# Nanobody variants against a Bacteroidota tetratricopeptide repeat protein

The target was a tetratricopeptide repeat protein from Bacteroidota.

Target sequence, possibly a single domain: MSNRLDQLRALLADEPRDTFLRYAIALELKRLERTDEALADLEALVRDEPKHIATYYQLATMLTDAGRTKEAIEACEAGALQCIVVGDRKTRAELLGLKESLEEEQA

Starting nanobody, numbered sequentially along the chain: QVQLVESGGGLVQPGGSLRLSCAASGFTVSDSYMTWVRQAPGKGPEWIAVIVDDKPKSRTDSTKGRFTISRDNAKNTLYLQMTSLKPEDTALYYCAKLDPITLEIEYRGPGTQVTVSS

Predicted structure:
């Protein structure tokens, strides 16, 4: 019986560039506490699919949890810019709120 | 109120086909990440398929090529077409709405039983 990660990878083999499957695999890696692999997948996904907003949110929160605060702020900024492009005002506000919190922690 | 109600399950012979339906209310299926999950006795939940932007995305190894997810936006309804059914497909099948950021189940239905037996 396949676990969820194995299931997603088998599906991705049939559609290797699928944004949803790539994102789902990264989140499953995070759930399994394979954070470095998850981050690498999300960083690649940002490069390949810059308008996929959820990627920036996950990247920012995971970098925050890893103590990589400068990179988390950069992900928030990049995501907030893409939210303007796609018209997502709510997610933009959330990303900017996270950025502000991170900047206050550095003060 | 968000509600998901599955139907179309039942007893079917090996090699048979079934089409499961999931009627949704309280949200728009076409704007949502929708999935089918099955739960067999003594096993963990198994993610069968997901649909995003009218393109079916996922199939499990055990259902490869046999199960197809689809939707009818006018009826706000999700479907699972099942073919070449095997006894190991016996399970409770339910549909669910996923959070697009976390991919966790936000809402699910009570499920419909599929039993594959002679």
């Amino acid at each position: 019986m396949s676990n969820r990660l194995d299931q997603l990878r088998a599906l991705l083999a049939d559609e290797p560039r699928d944004t949803f499957l790539r994102y789902a695999i990264a989140l499953e890696l995070k759930r399994l506490e394979r954070t470095d692999e998850a981050l690498a997948d999300l960083e690649a996904l940002v490069r390949d699919e810059p308008k996929h907003i959820a990627t920036y949110y996950q990247l920012a929160t995971m970098l925050t949890d890893a103590g990589r605060t400068k990179e988390a702020i950069e992900a928030c900024e990049a995501g907030a810019l893409q939210c303007i492009v796609v018209g997502d005002r709510k997610t933009r506000a959330e990303l900017l709120g996270l950025k502000e919190s991170l900047e206050e922690e550095q003060a | 109120q968000v509600q998901l109600v599955e139907s179309g399950g039942g007893l079917v012979q090996p090699g048979g086909s079934l089409r499961l339906s999931c009627a949704a209310s309280g949200f728009t299926v076409s704007d949502s990440y929708m999935t089918w999950v099955r739960q067999a006795p003594g096993k963990g939940p198994e993610w069968i398929a997901v649909i995003v932007d009218d393109k079916p995305k996922s199939r499990t190894d055990s259902t490869k090529g046999r199960f197809t997810i689809s939707r009818d936006n006018a009826k706000n309804t999700l479907y699972l077409q099942m073919t070449s059914l095997k006894p190991e497909d016996t399970a409770l099948y339910y549909c669910a709405k996923l959070d697009p950021i976390t991919l966790e189940i936000e809402y699910r239905g009570p499920g419909t039983q599929v039993t594959v037996s002679s």

All structures and effects on binding were computed from predictions of the interface, and none was measured.

## The hydrophobic contacts and their surroundings

The first variant combined R59N in the binder's CDR2 with I101L and L103I in CDR3, and was expected to bind about as well as the start. L101 kept the backbone hydrogen bonds to target Y23 and Q58 and touched target A54 as well as Y57. I103 stayed against target F20, Y23, A24 and L27, adding a backbone hydrogen bond to R4. Binder N59 reached target L11, and binder K57 formed a salt bridge with target E15. The extra contacts brought no net gain, and the start remained the running best.

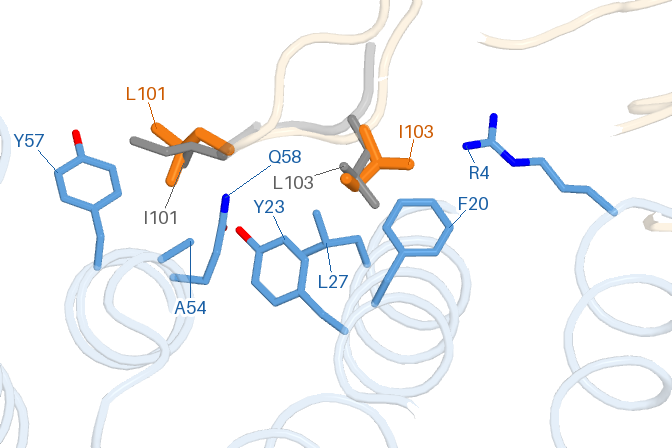
I101L and L103I near target F20, Y23, Y57 and Q58, with old side chains in gray, new ones in orange and target residues in blue. In every panel, a dashed line is a polar contact in that particular model; the text follows the consensus of the predictions, so the two can differ.

Y33L, in CDR1, left predicted binding essentially unchanged and was not kept. Leucine lay against target F20 as tyrosine had, suggesting that this contact needed neither an aromatic ring nor a hydroxyl from the binder.

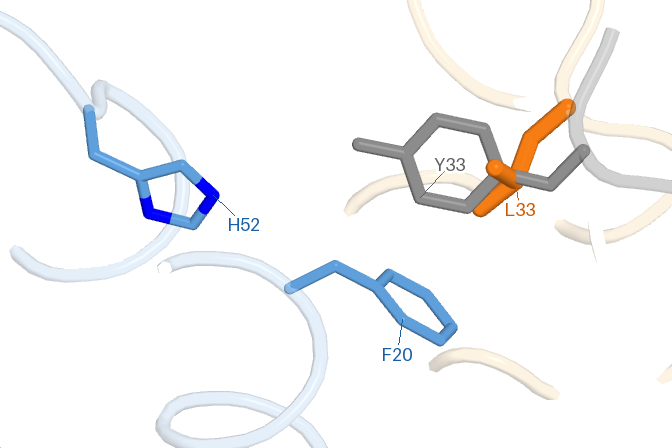
Y33L with target F20 and H52.

With K57E in CDR2, the nanobody was expected to be a weaker binder. The lysine had no stable partner in the start, whereas glutamate placed a negative charge near D18, in a target loop. Repulsion was a likely cause, although framework W47 also lost its contact with target R4.

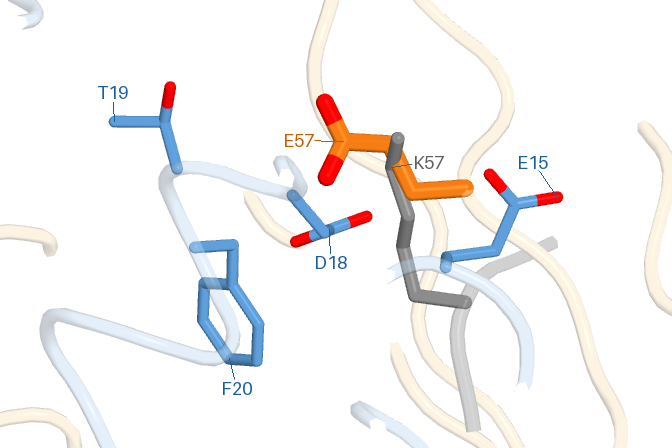
K57E with target E15, D18, T19 and F20.

A variant carrying V50L and R59Y in CDR2 and L103I in CDR3 was predicted to be on a par with the start, which stayed the running best. L50 still met target F20, and Y59 gained a contact with target L11. However, I103 no longer reached target A24, and binder W47 came away from F20. These gains and losses may have offset one another.

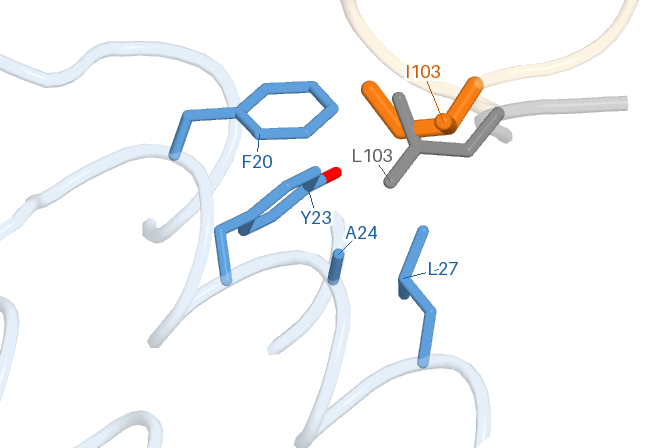
L103I with target F20, Y23, A24 and L27.

Together, S58D in CDR2 and P100L and T102Q in CDR3 were expected to give a stronger binder. Where serine had made no lasting contact, D58 formed a salt bridge with R4, on a target helix, and rested against target L8. Binder positions 100 and 102 only grazed the target before and after. The pose shifted: binder K57 engaged target E15 and F20, while W47 left target R4, L8 and F20. The new charge pairs offered a plausible explanation, but no single mutation could be credited. All three were carried forward in the running best.

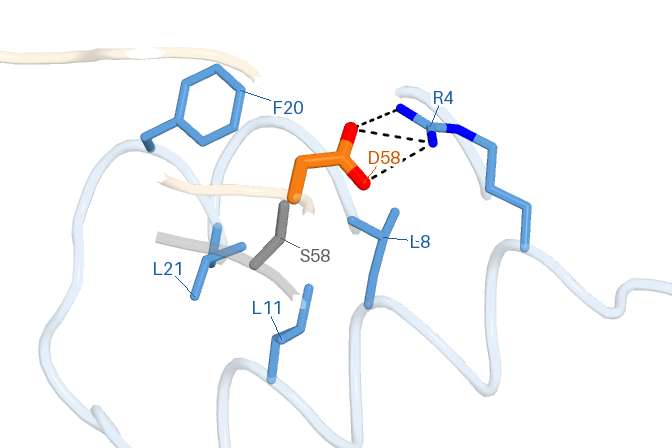
S58D with target R4, L8, L11, F20 and L21.

## The target helices around F20, Y23 and Y57

V52F, in CDR2, was expected to be a much weaker binder than this new running best. Valine had packed against target F20, but phenylalanine found no consistent partner, and the pose moved. A new hydrogen bond from binder Y33 to target H52 did not compensate. The ring was probably too large for the space beside F20.

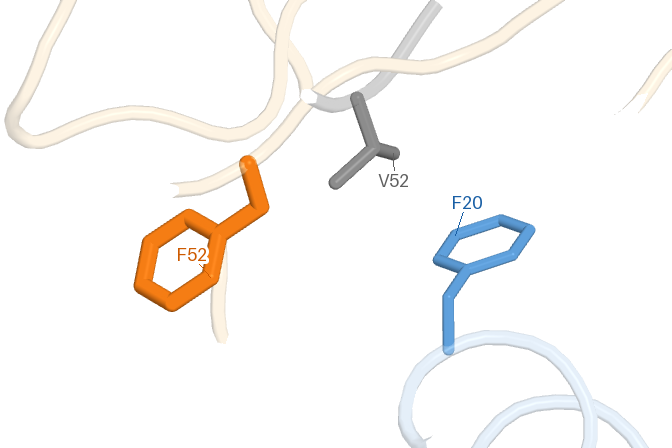
V52F with target F20.

The CDR3 mutation L103V also weakened predicted binding sharply. Leucine had lain across the helical patch of target F20, Y23, A24 and L27, and with valine the binder could not be placed reliably. A shorter side chain that branches next to the backbone may have been unable to span that surface.

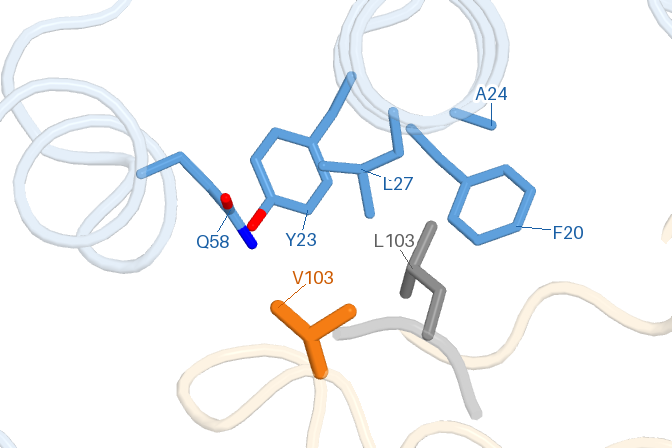
L103V laid onto the earlier design's pose, with target F20, Y23, A24 and L27.

L103F put a larger residue at the same site and was expected to make a far weaker binder. No dependable binding geometry emerged to compare with leucine's. Since both valine and phenylalanine are nonpolar, hydrophobicity alone appeared insufficient here.

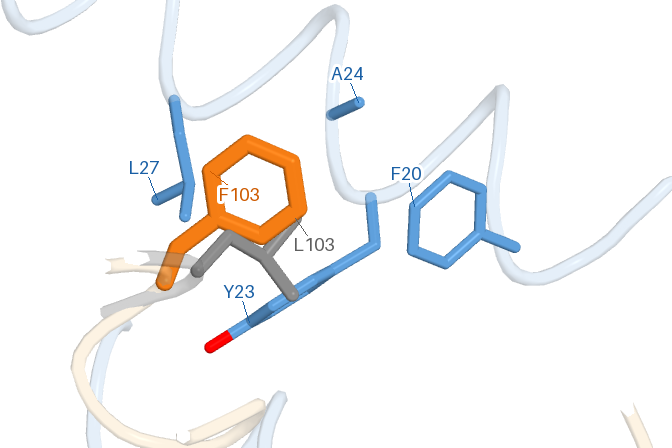
L103F with target F20, Y23, A24 and L27.

Nearby in CDR3, I101N gave a much weaker predicted binder. Isoleucine had packed against target A54 and Y57 while making backbone hydrogen bonds to target Y23 and Q58. The variant's pose was uncertain. Asparagine has the same backbone groups, so the loss of nonpolar packing was the likelier origin of the drop.

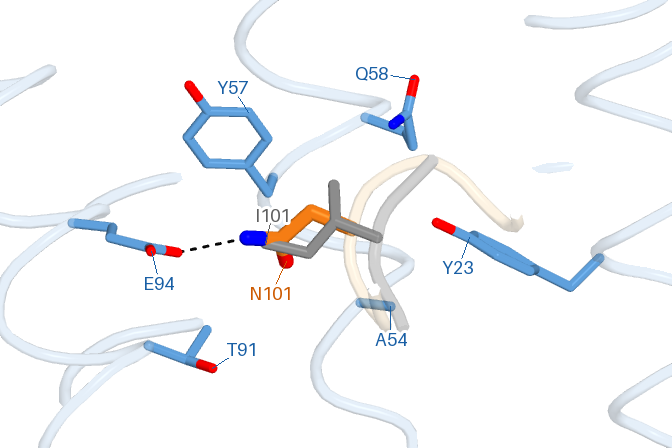
I101N with target Y23, A54, Y57 and Q58.

L103I, now made on its own, was expected to be a far weaker binder. Isoleucine touched the same target residues as leucine (F20, Y23, A24 and L27), so the contacts did not explain the result. The mutation had appeared in two neutral variants, but with other mutations and before the pose shifted. Its apparent tolerance there did not carry over.

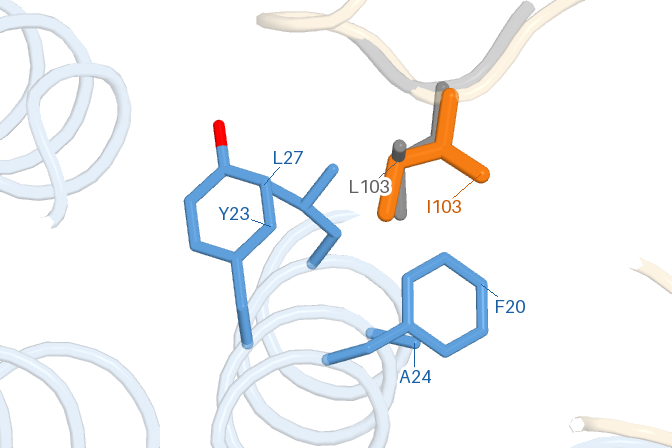
L103I beside target F20, Y23, A24 and L27.

Predicted binding fell steeply with I101T as well. Threonine branches like isoleucine but is smaller and carries a hydroxyl, and the complex could not be modelled with confidence. Together with I101N, this suggested that the surface at target A54 and Y57 preferred a sizeable nonpolar partner.

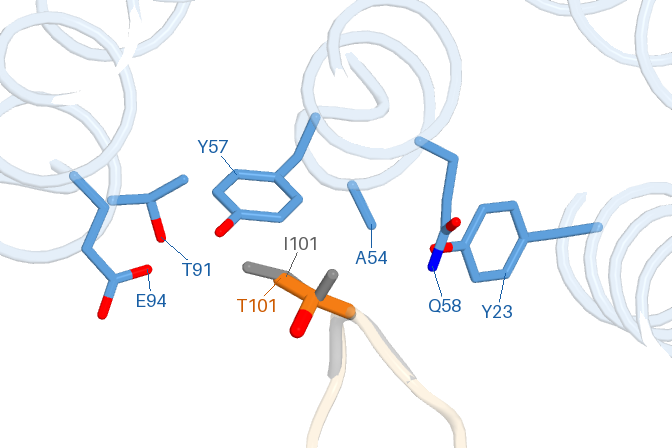
I101T laid onto the earlier design's pose, with target Y23, A54, Y57 and Q58.

## The charged edge and the adjoining hydrophobic patch

K57E, repeated on the current running best, was expected to give a much weaker binder. In this background, binder K57 formed salt bridges with target E15 and D18 and lay against D18 and F20. Glutamate left the pose unresolved. The penalty was larger than in the start, plausibly because reversing the charge now removed attractions as well as adding repulsion.

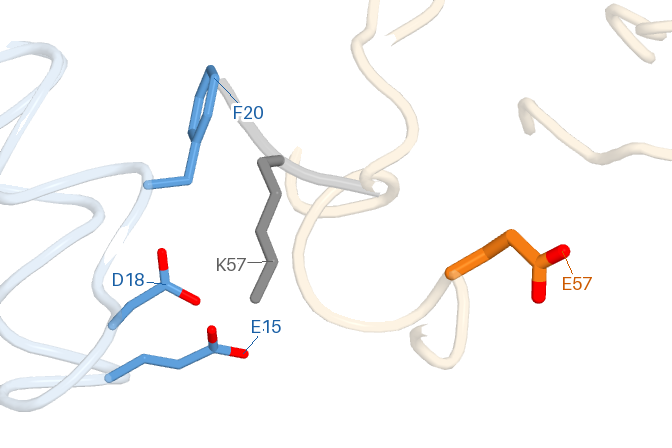
K57E laid onto the earlier design's pose, with target E15, D18 and F20.

R59A, in CDR2, made no appreciable difference to predicted binding and was not retained. Arginine's backbone hydrogen bond to target Q7 gave way to a marginal contact between alanine and target L11, while binder K64 gained a salt bridge with target D14. The long side chain thus seemed dispensable, or its loss was offset.

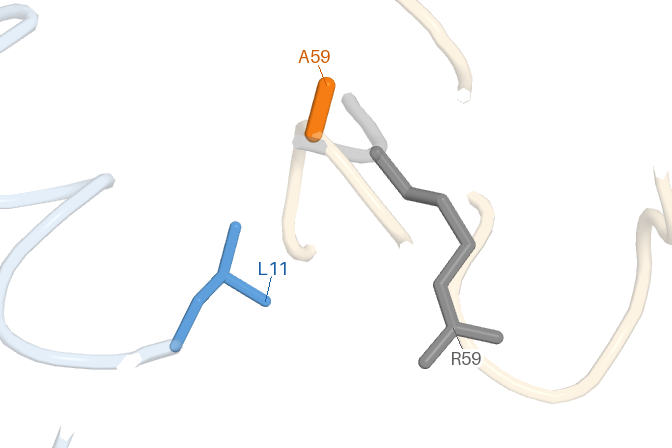
R59A with target L11.

The combination of Y33M, D58I and Q102Y, one in each CDR, was expected to be a far weaker binder. M33 still touched target F20, and Y102 remained peripheral. I58 exchanged the salt bridge with target R4 for packing against target L11 and F20, and binder K57 lost its bridge to E15 and its packing on D18. The loss of charge pairing was a reasonable suspect, though the mutations were not separated.

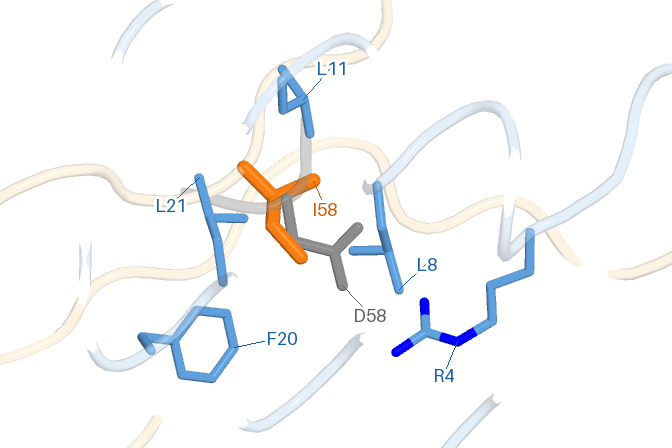
D58I with target R4, L8, L11, F20 and L21.

L103M, in CDR3, produced a much weaker predicted binder. With leucine's packing against target F20, Y23, A24 and L27 disturbed, no trustworthy pose was found. Methionine is similar in size but unbranched and more flexible, which again pointed to a requirement for shape.

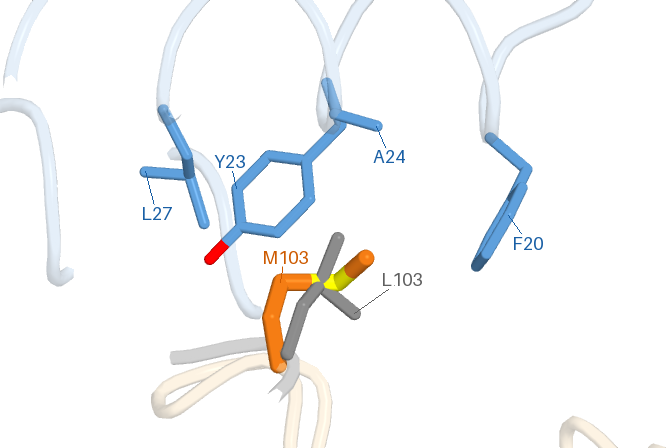
L103M with target F20, Y23, A24 and L27.

The CDR2 mutation K57Y was expected to yield a stronger binder. Binder Y57 gave up lysine's salt bridges but hydrogen-bonded to target D18, kept the packing against D18 and F20, and extended it to L21. Binder K55 took up a salt bridge with D18, and R59 came against target R4, while V50 left target F20. Tyrosine probably suited this boundary between acidic and nonpolar surfaces because it offers both a hydroxyl and a broad ring. The variant became the running best.

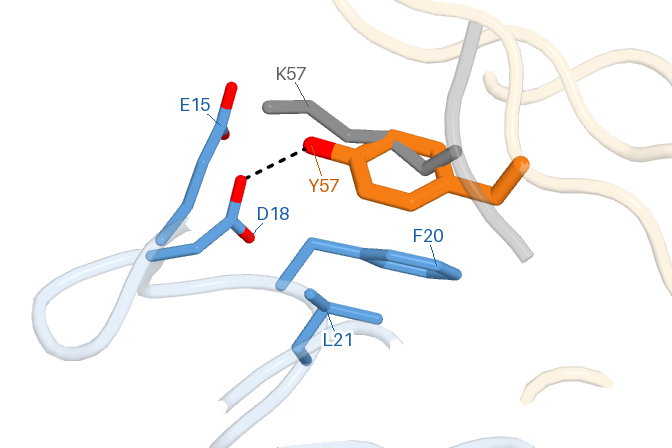
K57Y with target E15, D18, F20 and L21.

## The periphery and the CDR3 contacts

On that background, R59D was expected to be a weaker binder. Arginine had packed against target R4 despite their like charges, whereas aspartate only brushed target L11 and did not pair with R4. Binder W47 gained contacts with target Q7, L8 and L11, but I101 lost target A54. The lost packing may have outweighed any relief of repulsion.

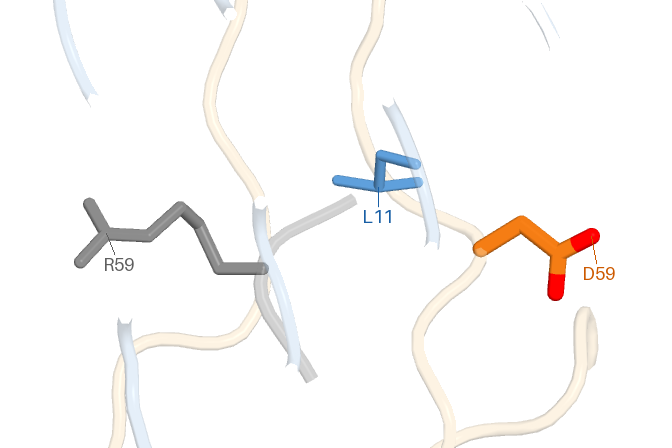
R59D with target L11, the old binder laid onto the new pose.

With L100K in CDR3, the nanobody was expected to be a stronger binder, and it became the running best. Lysine, like leucine, made only glancing contact with target Y23 and A54, so the contacts did not account for the gain. A charged residue may simply have suited a position with so little packing against the target.

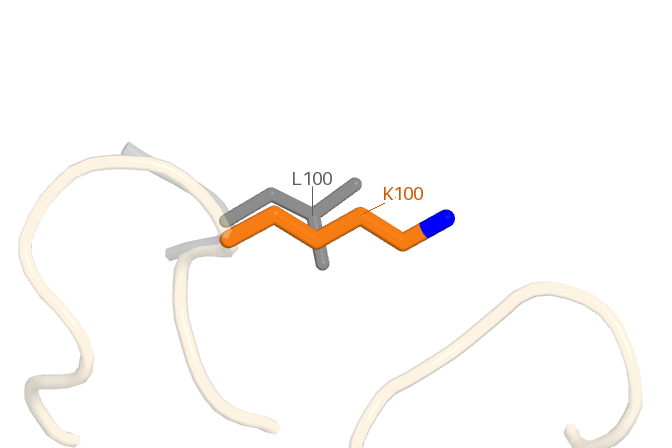
L100K, with no target residue close enough to be drawn.

R59E in CDR2, combined with I101F and L103F in CDR3, gave a far weaker predicted binder. E59 formed a salt bridge with target R4, both phenylalanines kept their predecessors' contacts, and F101 also reached target T91. Nothing in these contacts explained the decline. Poor fit of the larger rings was possible and agreed with the earlier result for L103F alone, but each mutation's share here was unknown.

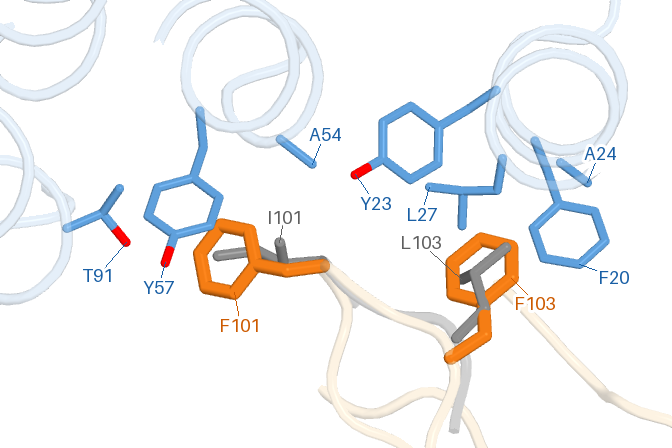
I101F and L103F with target F20, Y23, L27, A54, Y57 and T91.

## The whole interface

The best design overall carried K57Y, S58D, P100K (by way of leucine) and T102Q. It had a confidently modelled interface and was expected to be a much stronger binder than the start.

Final sequence: QVQLVESGGGLVQPGGSLRLSCAASGFTVSDSYMTWVRQAPGKGPEWIAVIVDDKPYDRTDSTKGRFTISRDNAKNTLYLQMTSLKPEDTALYYCAKLDKIQLEIEYRGPGTQVTVSS

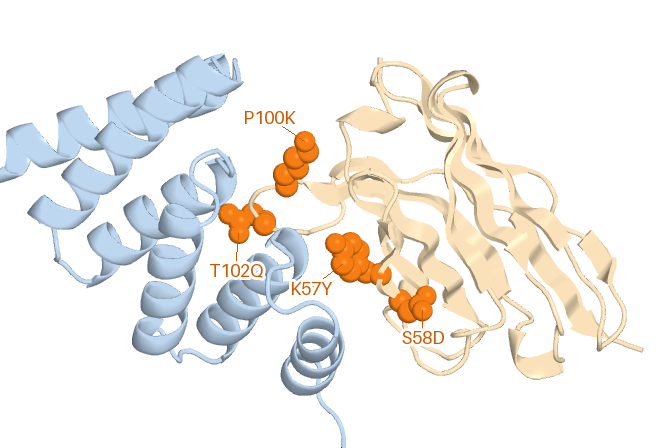
The final complex, with the target in pale blue, the binder in pale orange and side chains that differ from the start as orange spheres.

The predictions favored a closely fitted hydrophobic center. Binder L103 covered target F20, Y23, A24 and L27, and every single substitution tried there was strongly disfavored. Binder I101 joined packing on target A54 and Y57 to backbone hydrogen bonds with target Y23 and Q58; leucine was tolerated in one combination. Around target F20, the binder did best with a small valine at 52 and accepted tyrosine or leucine at 33.

At the edge, the predictions favored tyrosine at binder position 57, with K55 pairing with target E15 and D18, and lysine at the peripheral position 100. Support for binder D58 and Q102 came only from combined mutations, and D58's salt bridge to target R4 was not among the final design's main contacts. The changes to avoid in the binder were acidic residues at 57, aspartate at 59, a bulky ring at 52, small polar residues at 101 and replacement of leucine at 103.